# Designing a minibinder against NusB

NusB is a bacterial transcription antitermination protein. The binder, a 70-residue miniprotein, is modelled against a mostly helical site on it.

Target sequence: MSRRKERELVFKVLFAHEFNPIPLSEQLEFLAEDVENKKRITPYVRKLASLCIEKKDEFDGRIKPKLINWDFERVAVVDRILLRMALAEFLYFEDIPPEVTIDEMIELGKKYGAPKSGRFINGILDSIFKDLKAEKKIKKSGRGLITKIK

Starting binder: DFDDLLEYFKSASRPAKRFLLRNFVYIYKYYEKKDGKSGSAFMVSTLTKLLKYALQNGFSSDELADIFRQ

Computed backbone of the complex, before any changes:
Amino acid sequence: MSRRKERELVFKVLFAHEFNPIPLSEQLEFLAEDVENKKRITPYVRKLASLCIEKKDEFDGRIKPKLINWDFERVAVVDRILLRMALAEFLYFEDIPPEVTIDEMIELGKKYGAPKSGRFINGILDSIFKDLKAEKKIKKSGRGLITKIK
Amino acid sequence: DFDDLLEYFKSASRPAKRFLLRNFVYIYKYYEKKDGKSGSAFMVSTLTKLLKYALQNGFSSDELADIFRQ
């Protein structure tokens, strides 16, 4: 399973959760009744989905100050989910380069969001990443240290 | 709420519109399978409104039937 497909599955799970907030374990069990979906529910999918739900308030606390003249609740559901997924990857996934995280969330925003979602996500995540880097909260190792991929 | 959801649906690309419809079909099927119930009145009403809007905006009955089969 490619990491891009895993991110897309997490996005779909979190999107459904916004409108039907049942326990994540129940949601994943229902999804896993399909053998093909069961193969897609990897440790990465479980960790990222659970972080976005469990640490929602922590992540939203980093997003809200970056919003100029907007209530957070007026930010599109797609964009909110992708921003939380990116924060989870920045803070809790040492093997994922931050540039890869940003690029992948922009692509999901282009696919599932409004026309401006990609630019919006890019601007917010760049600002958040600068803050986290300055606070020395970015811990990357191995593949997560790759920053000059051309 | 539904007004926010409809705004997203209106501005979304056609693949994103299909994704949204499948999302609510998925929720409907979850409740149908769990206890034979069709889900909350809000979820059923929301799905019905989205289907009606989709039919008015370029989705055929066959496309919508295909979304339900998945």
């Amino acid at each position: 399973m490619s990491r891009r497909k895993e991110r897309e599955l997490v996005f779909k799970v979190l999107f459904a959760h916004e409108f039907n907030p049942i326990p994540l374990s129940e949601q994943l069990e229902f999804l896993a009744e399909d053998v093909e979906n069961k193969k897609r529910i990897t440790p990465y999918v479980r960790k990222l989905a659970s972080l976005c739900i469990e640490k929602k308030d922590e992540f939203d606390g980093r997003i809200k100050p970056k919003l100029i003249n907007w209530d957070f609740e007026r930010v599109a559901v797609v964009d909110r989910i992708l921003l939380r997924m990116a924060l989870a990857e920045f803070l809790y996934f040492e093997d994922i380069p931050p540039e890869v995280t940003i690029d992948e969330m922009i692509e999901l925003g282009k696919k599932y969001g409004a026309p401006k979602s990609g630019r919006f996500i890019n601007g917010i995540l760049d600002s958040i990443f600068k803050d986290l880097k300055a606070e020395k909260k970015i811990k990357k190792s191995g593949r997560g240290l790759i920053t000059k991929i051309k | 709420d539904f007004d926010d959801l409809l705004e997203y649906f209106k501005s979304a690309s056609r693949p994103a519109k299909r994704f949204l419809l499948r999302n609510f079909v998925y929720i409907y099927k979850y409740y149908e399978k769990k206890d034979g119930k069709s889900g909350s009145a809000f979820m059923v009403s929301t799905l019905t409104k989205l289907l009606k809007y989709a039919l008015q905006n370029g989705f055929s009955s066959d496309e919508l039937a295909d979304i339900f089969r998945q």

The target's site includes the aromatic residues F11, F15, F19, F30 and Y112, the acidic E26 and E33, and a loop carrying N20 and I22. The binder meets it with helix 1, helix 2 and the loop between them.

All structures and binding effects here, however plausible, are computed and have not been measured. Each candidate adds mutations to the parent, meaning the best design at that point, and is compared with it. Mutations always refer to the binder.

## Helix 2 and the target's aromatic surface

Q: Binder F19, in helix 2, nestles among target F11, K12, F15 and Y112, while binder F24 rests on target F19. What does F19A+F24M do?

A: It ranks far lower than the parent, and the binder can no longer be placed with confidence. Alanine probably leaves too little side chain for the aromatic patch, though F24M may share the blame.

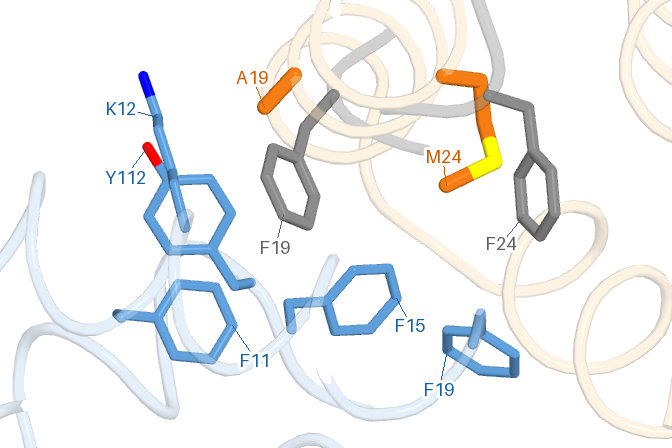
F19A+F24M near target F11, K12, F15, F19 and Y112, with old side chains gray, new ones orange and target residues blue. Dashes in these pictures mark polar contacts in a single prediction; some don't hold up in repeat predictions, and the text doesn't count them.

Q: Further along helix 2, binder Y26 lies against target A16 and F30. How does Y26F, which removes only the hydroxyl, compare?

A: It is expected to reduce affinity. The modelled pose is too uncertain to show new contacts, and the hydroxyl had no hydrogen bond to the target to lose, so the cause is unclear.

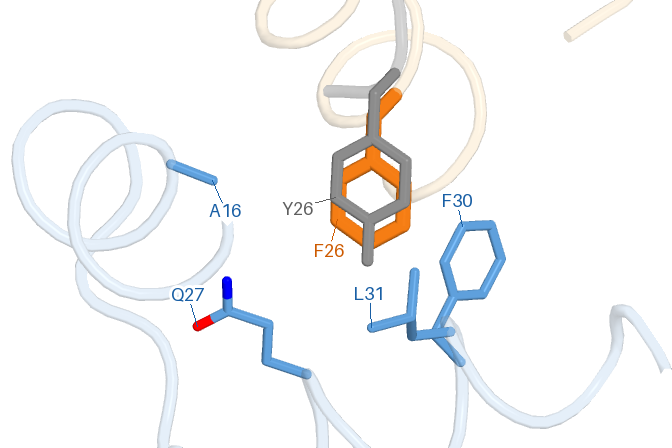
Y26F near target A16, Q27, F30 and L31.

Q: Binder L5, in helix 1, touches target F19, and binder F19 sits by target F11, K12, F15 and Y112. What comes of L5Y+F19L?

A: Predicted affinity stays about level, and the parent is kept. The pose shifts: binder Y5 still meets target F19, while binder L19 holds target F11, K12 and F15 but not Y112. Both mutations could be neutral, or their effects could cancel.

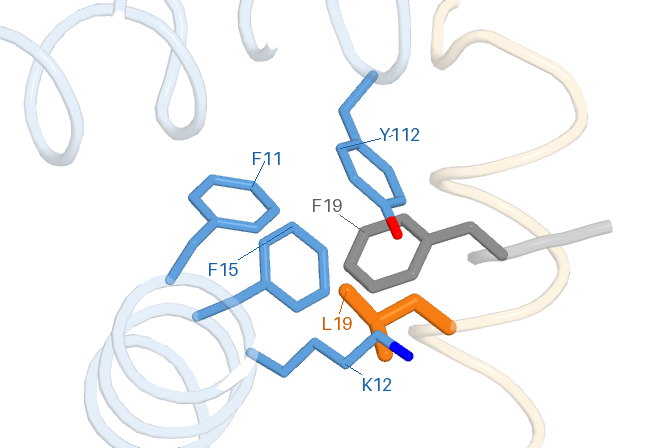
F19L, from L5Y+F19L, near target F11, K12, F15 and Y112.

Q: What about F19L alone, replacing the ring that touches target F11, K12, F15 and Y112?

A: Predicted affinity increases greatly, and this candidate becomes the parent. Leucine keeps all those partners. Binder Y8 trades target V78 for F19 and V77, and binder S13 moves its hydrogen bond from the backbone of target K111 to that of Y112. Leucine may fill the patch while letting the binder settle more comfortably than a rigid ring does. The comparison also suggests that L5Y masked this gain.

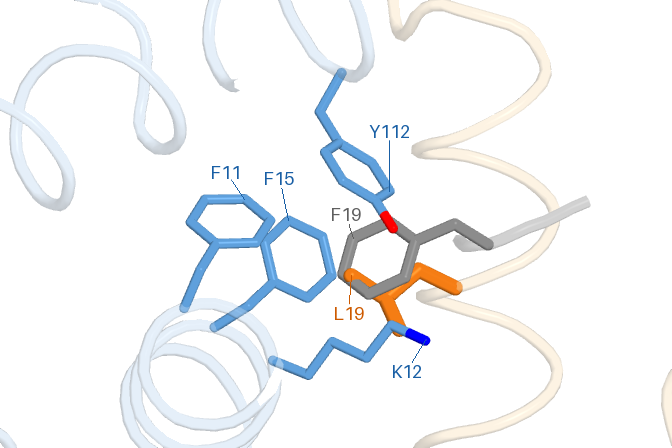
F19L near target F11, K12, F15 and Y112.

## The far end of helix 2

Q: In this parent, binder Y31 only grazes target I22. What is the effect of Y31N?

A: The candidate scores far below the parent. Asparagine finds no lasting partner, and binder Y30 stops leaning on target E26. The contacts hardly explain so large a drop; the ring may support its neighbour or the binder's own fold.

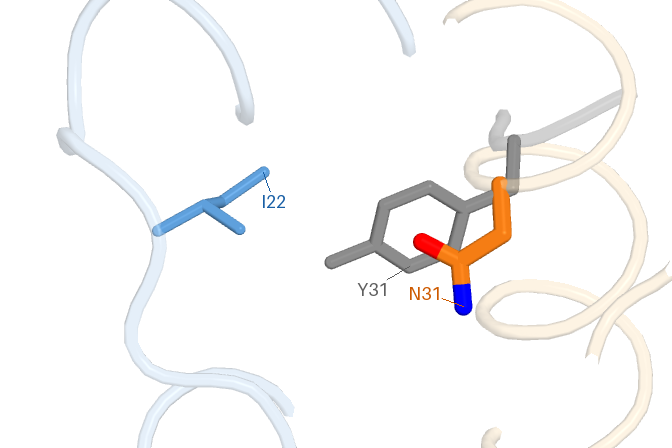
Y31N near target I22.

Q: Binder Y30 lies across target I22, E26 and F30 and hydrogen-bonds to E26. How does Y30K fare beside that acidic residue?

A: It is expected to hurt badly. Lysine makes no stable contact, and the salt bridges from binder K33 to target E33 and binder K34 to target E26 disappear. Tyrosine offers both a broad face and a hydroxyl, which a flexible positive charge apparently cannot replace.

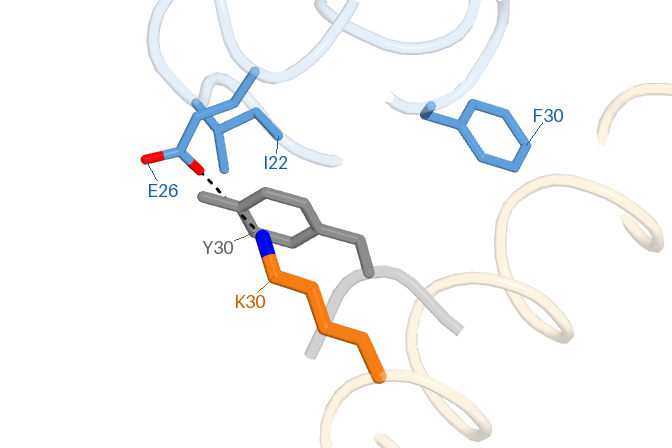
Y30K near target I22, E26 and F30.

## Along both helices

Q: Binder L5 touches target F19, whereas binder R22, in helix 2, has no regular partner on the target. Where does L5Y+R22Q rank?

A: Far lower than the parent. Tyrosine still touches target F19, and glutamine stays unengaged, so the contacts offer no explanation. The result fits the earlier hint that L5Y is costly, but R22Q could contribute.

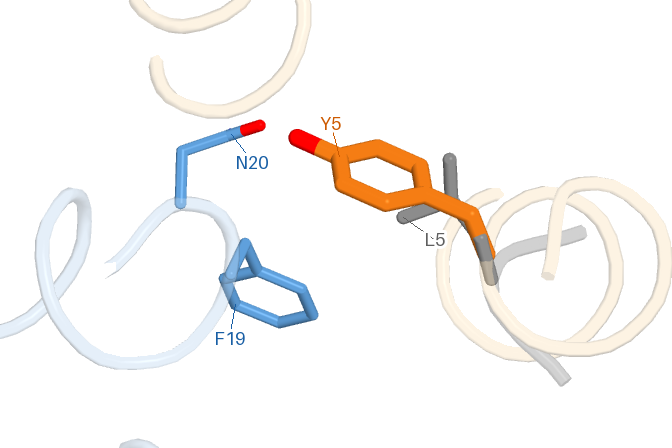
L5Y, from L5Y+R22Q, near target F19 and N20.

Q: Binder N23, midway along helix 2, sits against target A16. What happens with N23A?

A: Predicted affinity decreases. Alanine touches target F15 and A16, and binder Y31 gains a hydrogen bond to target N20. However, binder Y8 leaves target F15 and F19, and binder S13 loses its bond to the Y112 backbone. The smaller side chain may change how the binder seats.

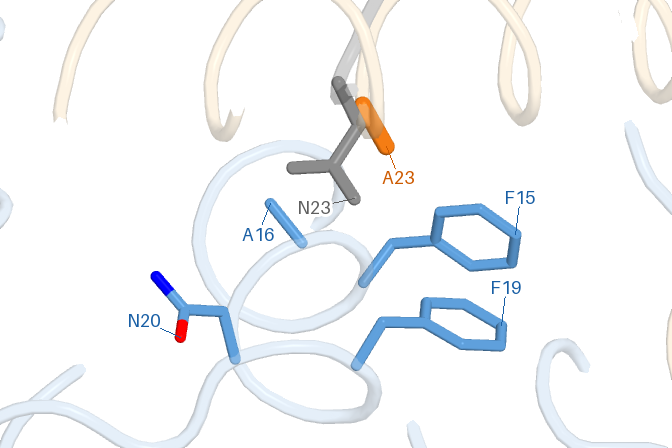
N23A near target F15, A16, F19 and N20.

Q: Binder L5 contacts target F19, and binder Y30 contacts target I22, E26 and F30. What if both become valine, in L5V+Y30V?

A: This is expected to reduce affinity sharply. Binder V5 has no consistent contact, and binder V30 keeps only target F30, with no hydrogen bond to E26. Valine seems too short at both sites, though their shares of the loss cannot be separated.

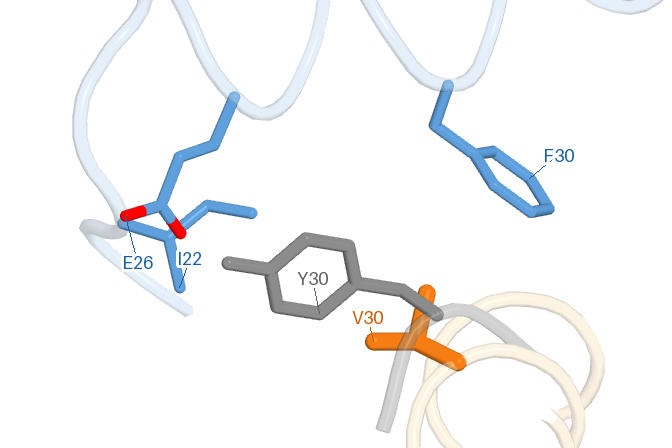
Y30V, from L5V+Y30V, near target I22, E26 and F30.

Q: Early in helix 2, binder P15 rests on target K111 and Y112, and binder L20 on target F15 and F19. How does P15E+L20A do?

A: It scores well below the parent, a large loss. Glutamate merely brushes target K111 and Y112, despite the lysine's opposite charge, and alanine just skims target F15. Weaker nonpolar packing at either position, or both, is a likely cause.

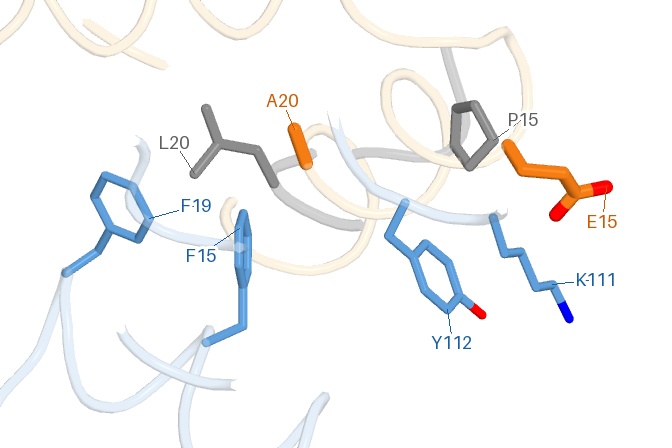
P15E+L20A near target F15, F19, K111 and Y112.

Q: Late in helix 2, binder K33 lies against target F30 and E33 and forms a salt bridge with E33. What does K33Y bring?

A: A steep decrease in predicted affinity. Tyrosine still touches target F30 and hydrogen-bonds to E33, but the salt bridge is gone, and contacts shift as far away as binder Y8. A neutral hydroxyl seems a poor substitute for a positive charge here.

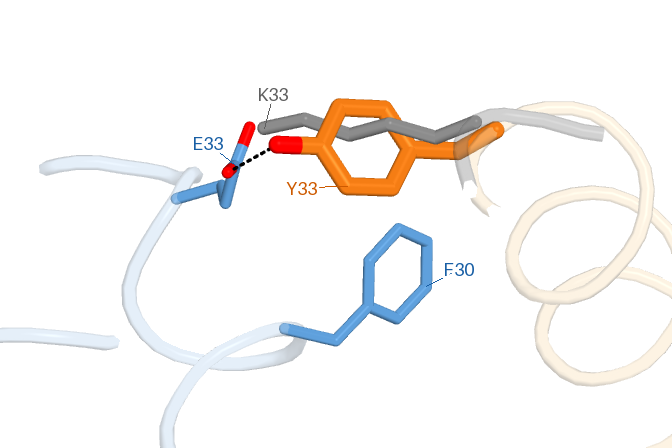
K33Y near target F30 and E33.

Q: Binder N23 contacts target A16. How does N23T compare?

A: It ranks about the same, so the parent stays. Threonine touches target F15 and A16, while binder Y8 moves toward target V78 and the Y112 backbone. Alanine made the same local contacts and fared less well, so a little more bulk or a polar group may be what counts.

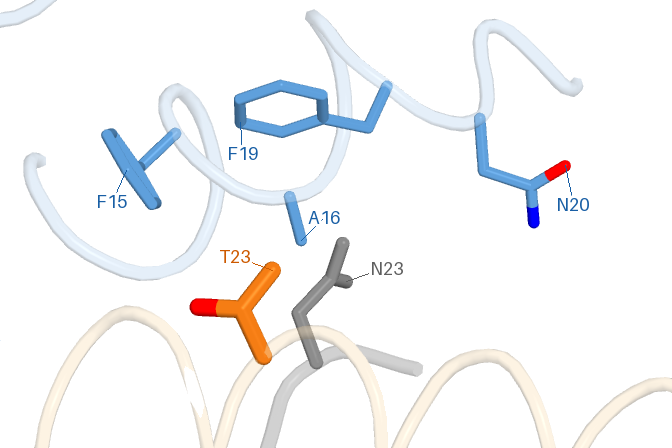
N23T near target F15, A16, F19 and N20.

Q: In the current parent, binder Y26 touches target L31, and binder I27 touches target N20. What follows from Y26I+I27T?

A: The pair is expected to enhance affinity, and this candidate is the new parent. Binder I26 now meets target F30, and binder T27 stays against N20. A compact aliphatic group may fit the phenylalanine better than a ring does, and threonine may suit the polar loop. Neither mutation is tested alone, so the credit belongs to the pair.

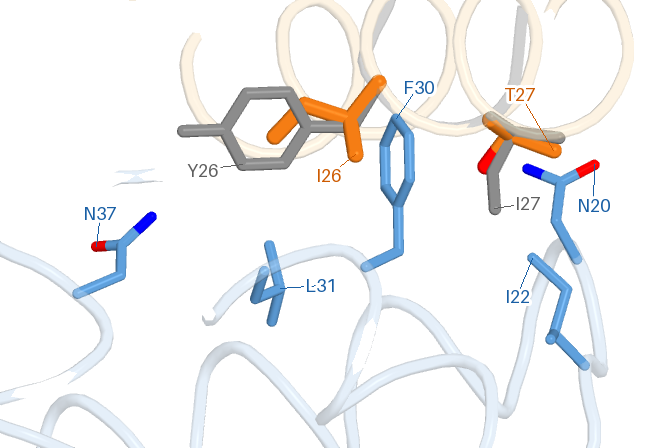
Y26I+I27T near target N20, I22, F30, L31 and N37.

## Around target F15 and F19

Q: With F19L+Y26I+I27T in place, binder L5 still rests on target F19. What does L5Y do by itself?

A: It ranks far lower. Tyrosine keeps that contact and adds a hydrogen bond to the backbone of target F19, but binder F24 loses touch with target N20. The larger ring may disturb nearby packing, and an added hydrogen bond need not make up for that.

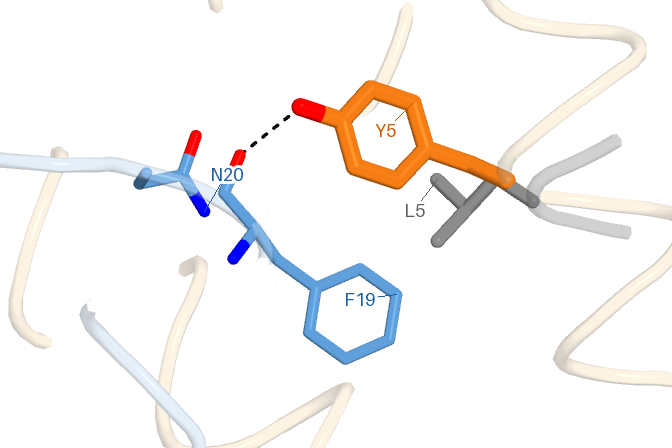
L5Y near target F19 and N20.

Q: Binder L20 spans target F15 and F19. What is the effect of its isomer, in L20I?

A: Predicted affinity decreases steeply. Isoleucine retains target F15 but loses F19. It branches closer to the backbone, which probably prevents it from reaching both rings as leucine does.

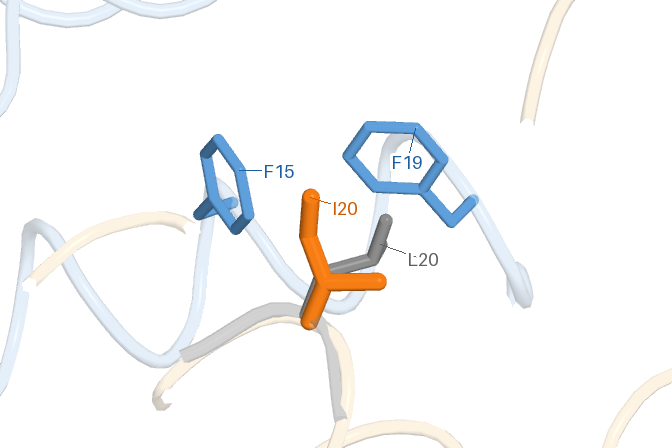
L20I near target F15 and F19.

Q: From helix 1, binder Y8 also lies against target F15 and F19. How does Y8Q fare?

A: It is expected to hurt. Glutamine holds on to target F19 only. A narrow polar side chain likely covers this aromatic surface less well than a ring.

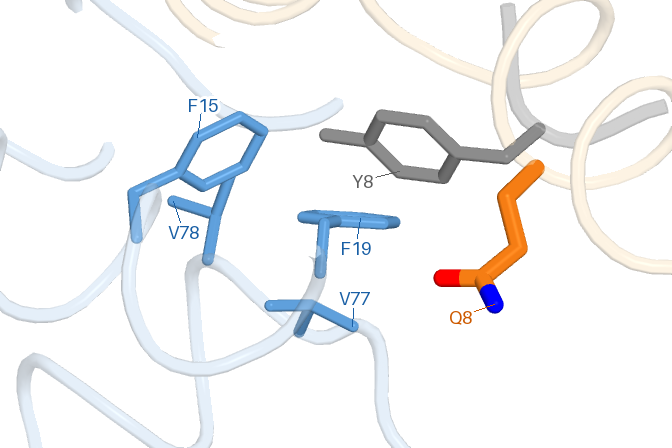
Y8Q near target F15, F19, V77 and V78.

## From the acidic edge to the N20 loop

Q: Binder R22 has no persistent target contact, while binder Y30 touches target I22, E26 and F30 and hydrogen-bonds to E26. What does R22Q+Y30K do?

A: It scores far below the parent. Glutamine remains unengaged. Binder K30 touches target F30 and forms a salt bridge with E33, but binder K33 loses its own, and binder F24 and T27 leave target N20. The lysines may compete for one partner. Y30K alone was very costly in an earlier parent, making it the likelier cause.

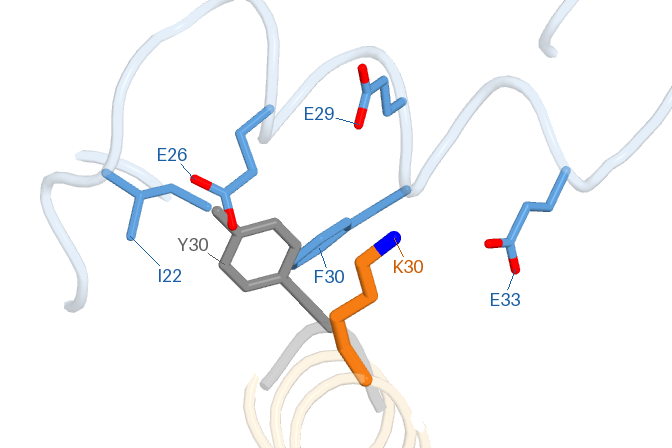
Y30K, from R22Q+Y30K, near target I22, E26, E29, F30 and E33.

Q: Binder L5 contacts target F19, and binder R22 has no regular partner. How does L5Y+R22Q behave in this parent?

A: A large decrease in affinity is predicted. Binder Y5 touches target F19 and hydrogen-bonds to its backbone and to N20, while binder F24 again loses N20. Glutamine still has no lasting contact. L5Y alone could account for the drop, leaving the effect of R22Q unknown.

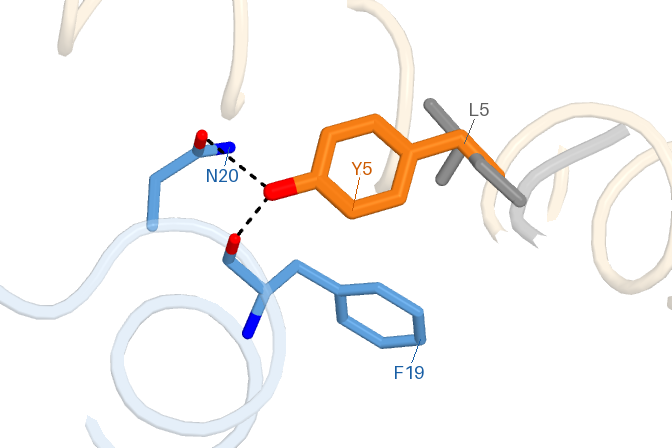
L5Y, from L5Y+R22Q, near target F19 and N20.

Q: Binder N23 still sits against target A16. What does N23A do alongside Y26I+I27T?

A: It ranks lower. Alanine keeps target A16, binder F24 and I26 gain target F19 and L31 respectively, and binder T27 hydrogen-bonds to target N20. These contacts do not explain the loss, but alanine has now fallen short in both parents.

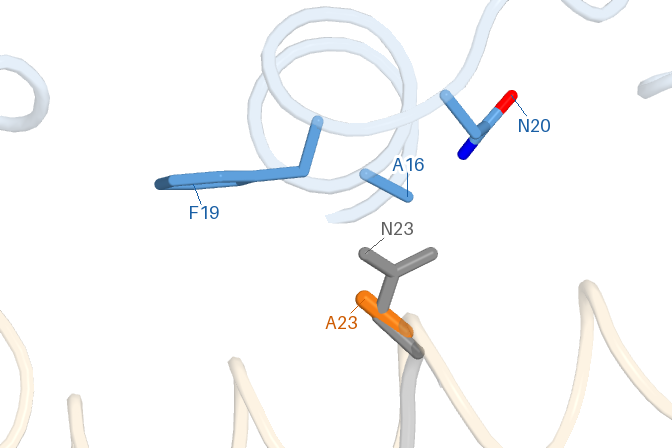
N23A near target A16, F19 and N20.

## The whole interface

The best design overall carries F19L+Y26I+I27T. It ranks far higher than the start, and its interface is predicted with confidence.

Final binder: DFDDLLEYFKSASRPAKRLLLRNFVITYKYYEKKDGKSGSAFMVSTLTKLLKYALQNGFSSDELADIFRQ

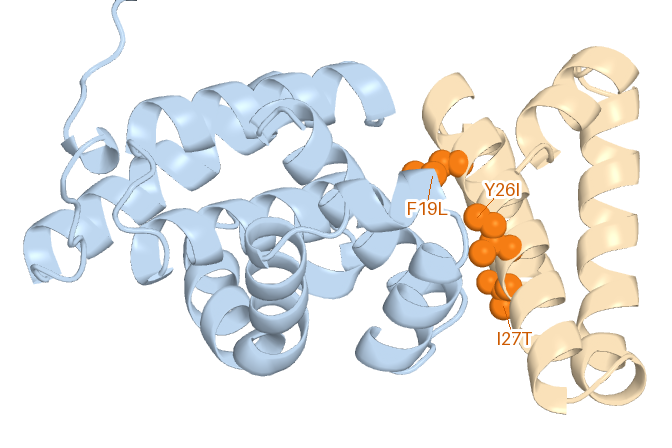
The final complex, with the target pale blue, the binder pale orange and the side chains that differ from the start as orange spheres.

On the target's aromatic patch, the predictions favor leucines of the right shape. Binder L19 fits among target F11, K12, F15 and Y112, and binder L20 spans target F15 and F19. Binder L5 and the ring of Y8 cover more of this surface, while binder S13 and P15 meet target Y112. Phenylalanine at binder position 19, isoleucine at 20, tyrosine at 5 and glutamine at 8 are all disfavored.

In the middle, the predictions favor modest side chains: asparagine or threonine, but not alanine, at binder position 23 beside target A16, and the pairing of binder I26 and T27 against target F30 and N20.

At the acidic edge, they favor binder Y30, whose ring meets target I22 and F30 and whose hydroxyl can bond to E26, together with binder K33 and K34 bridging to target E33 and E26. Binder Y31 is worth keeping despite its slight contact. Avoid trading Y30 for lysine or K33 for tyrosine, and do not assume that a new hydrogen bond or salt bridge will raise predicted affinity when it comes at the expense of existing contacts.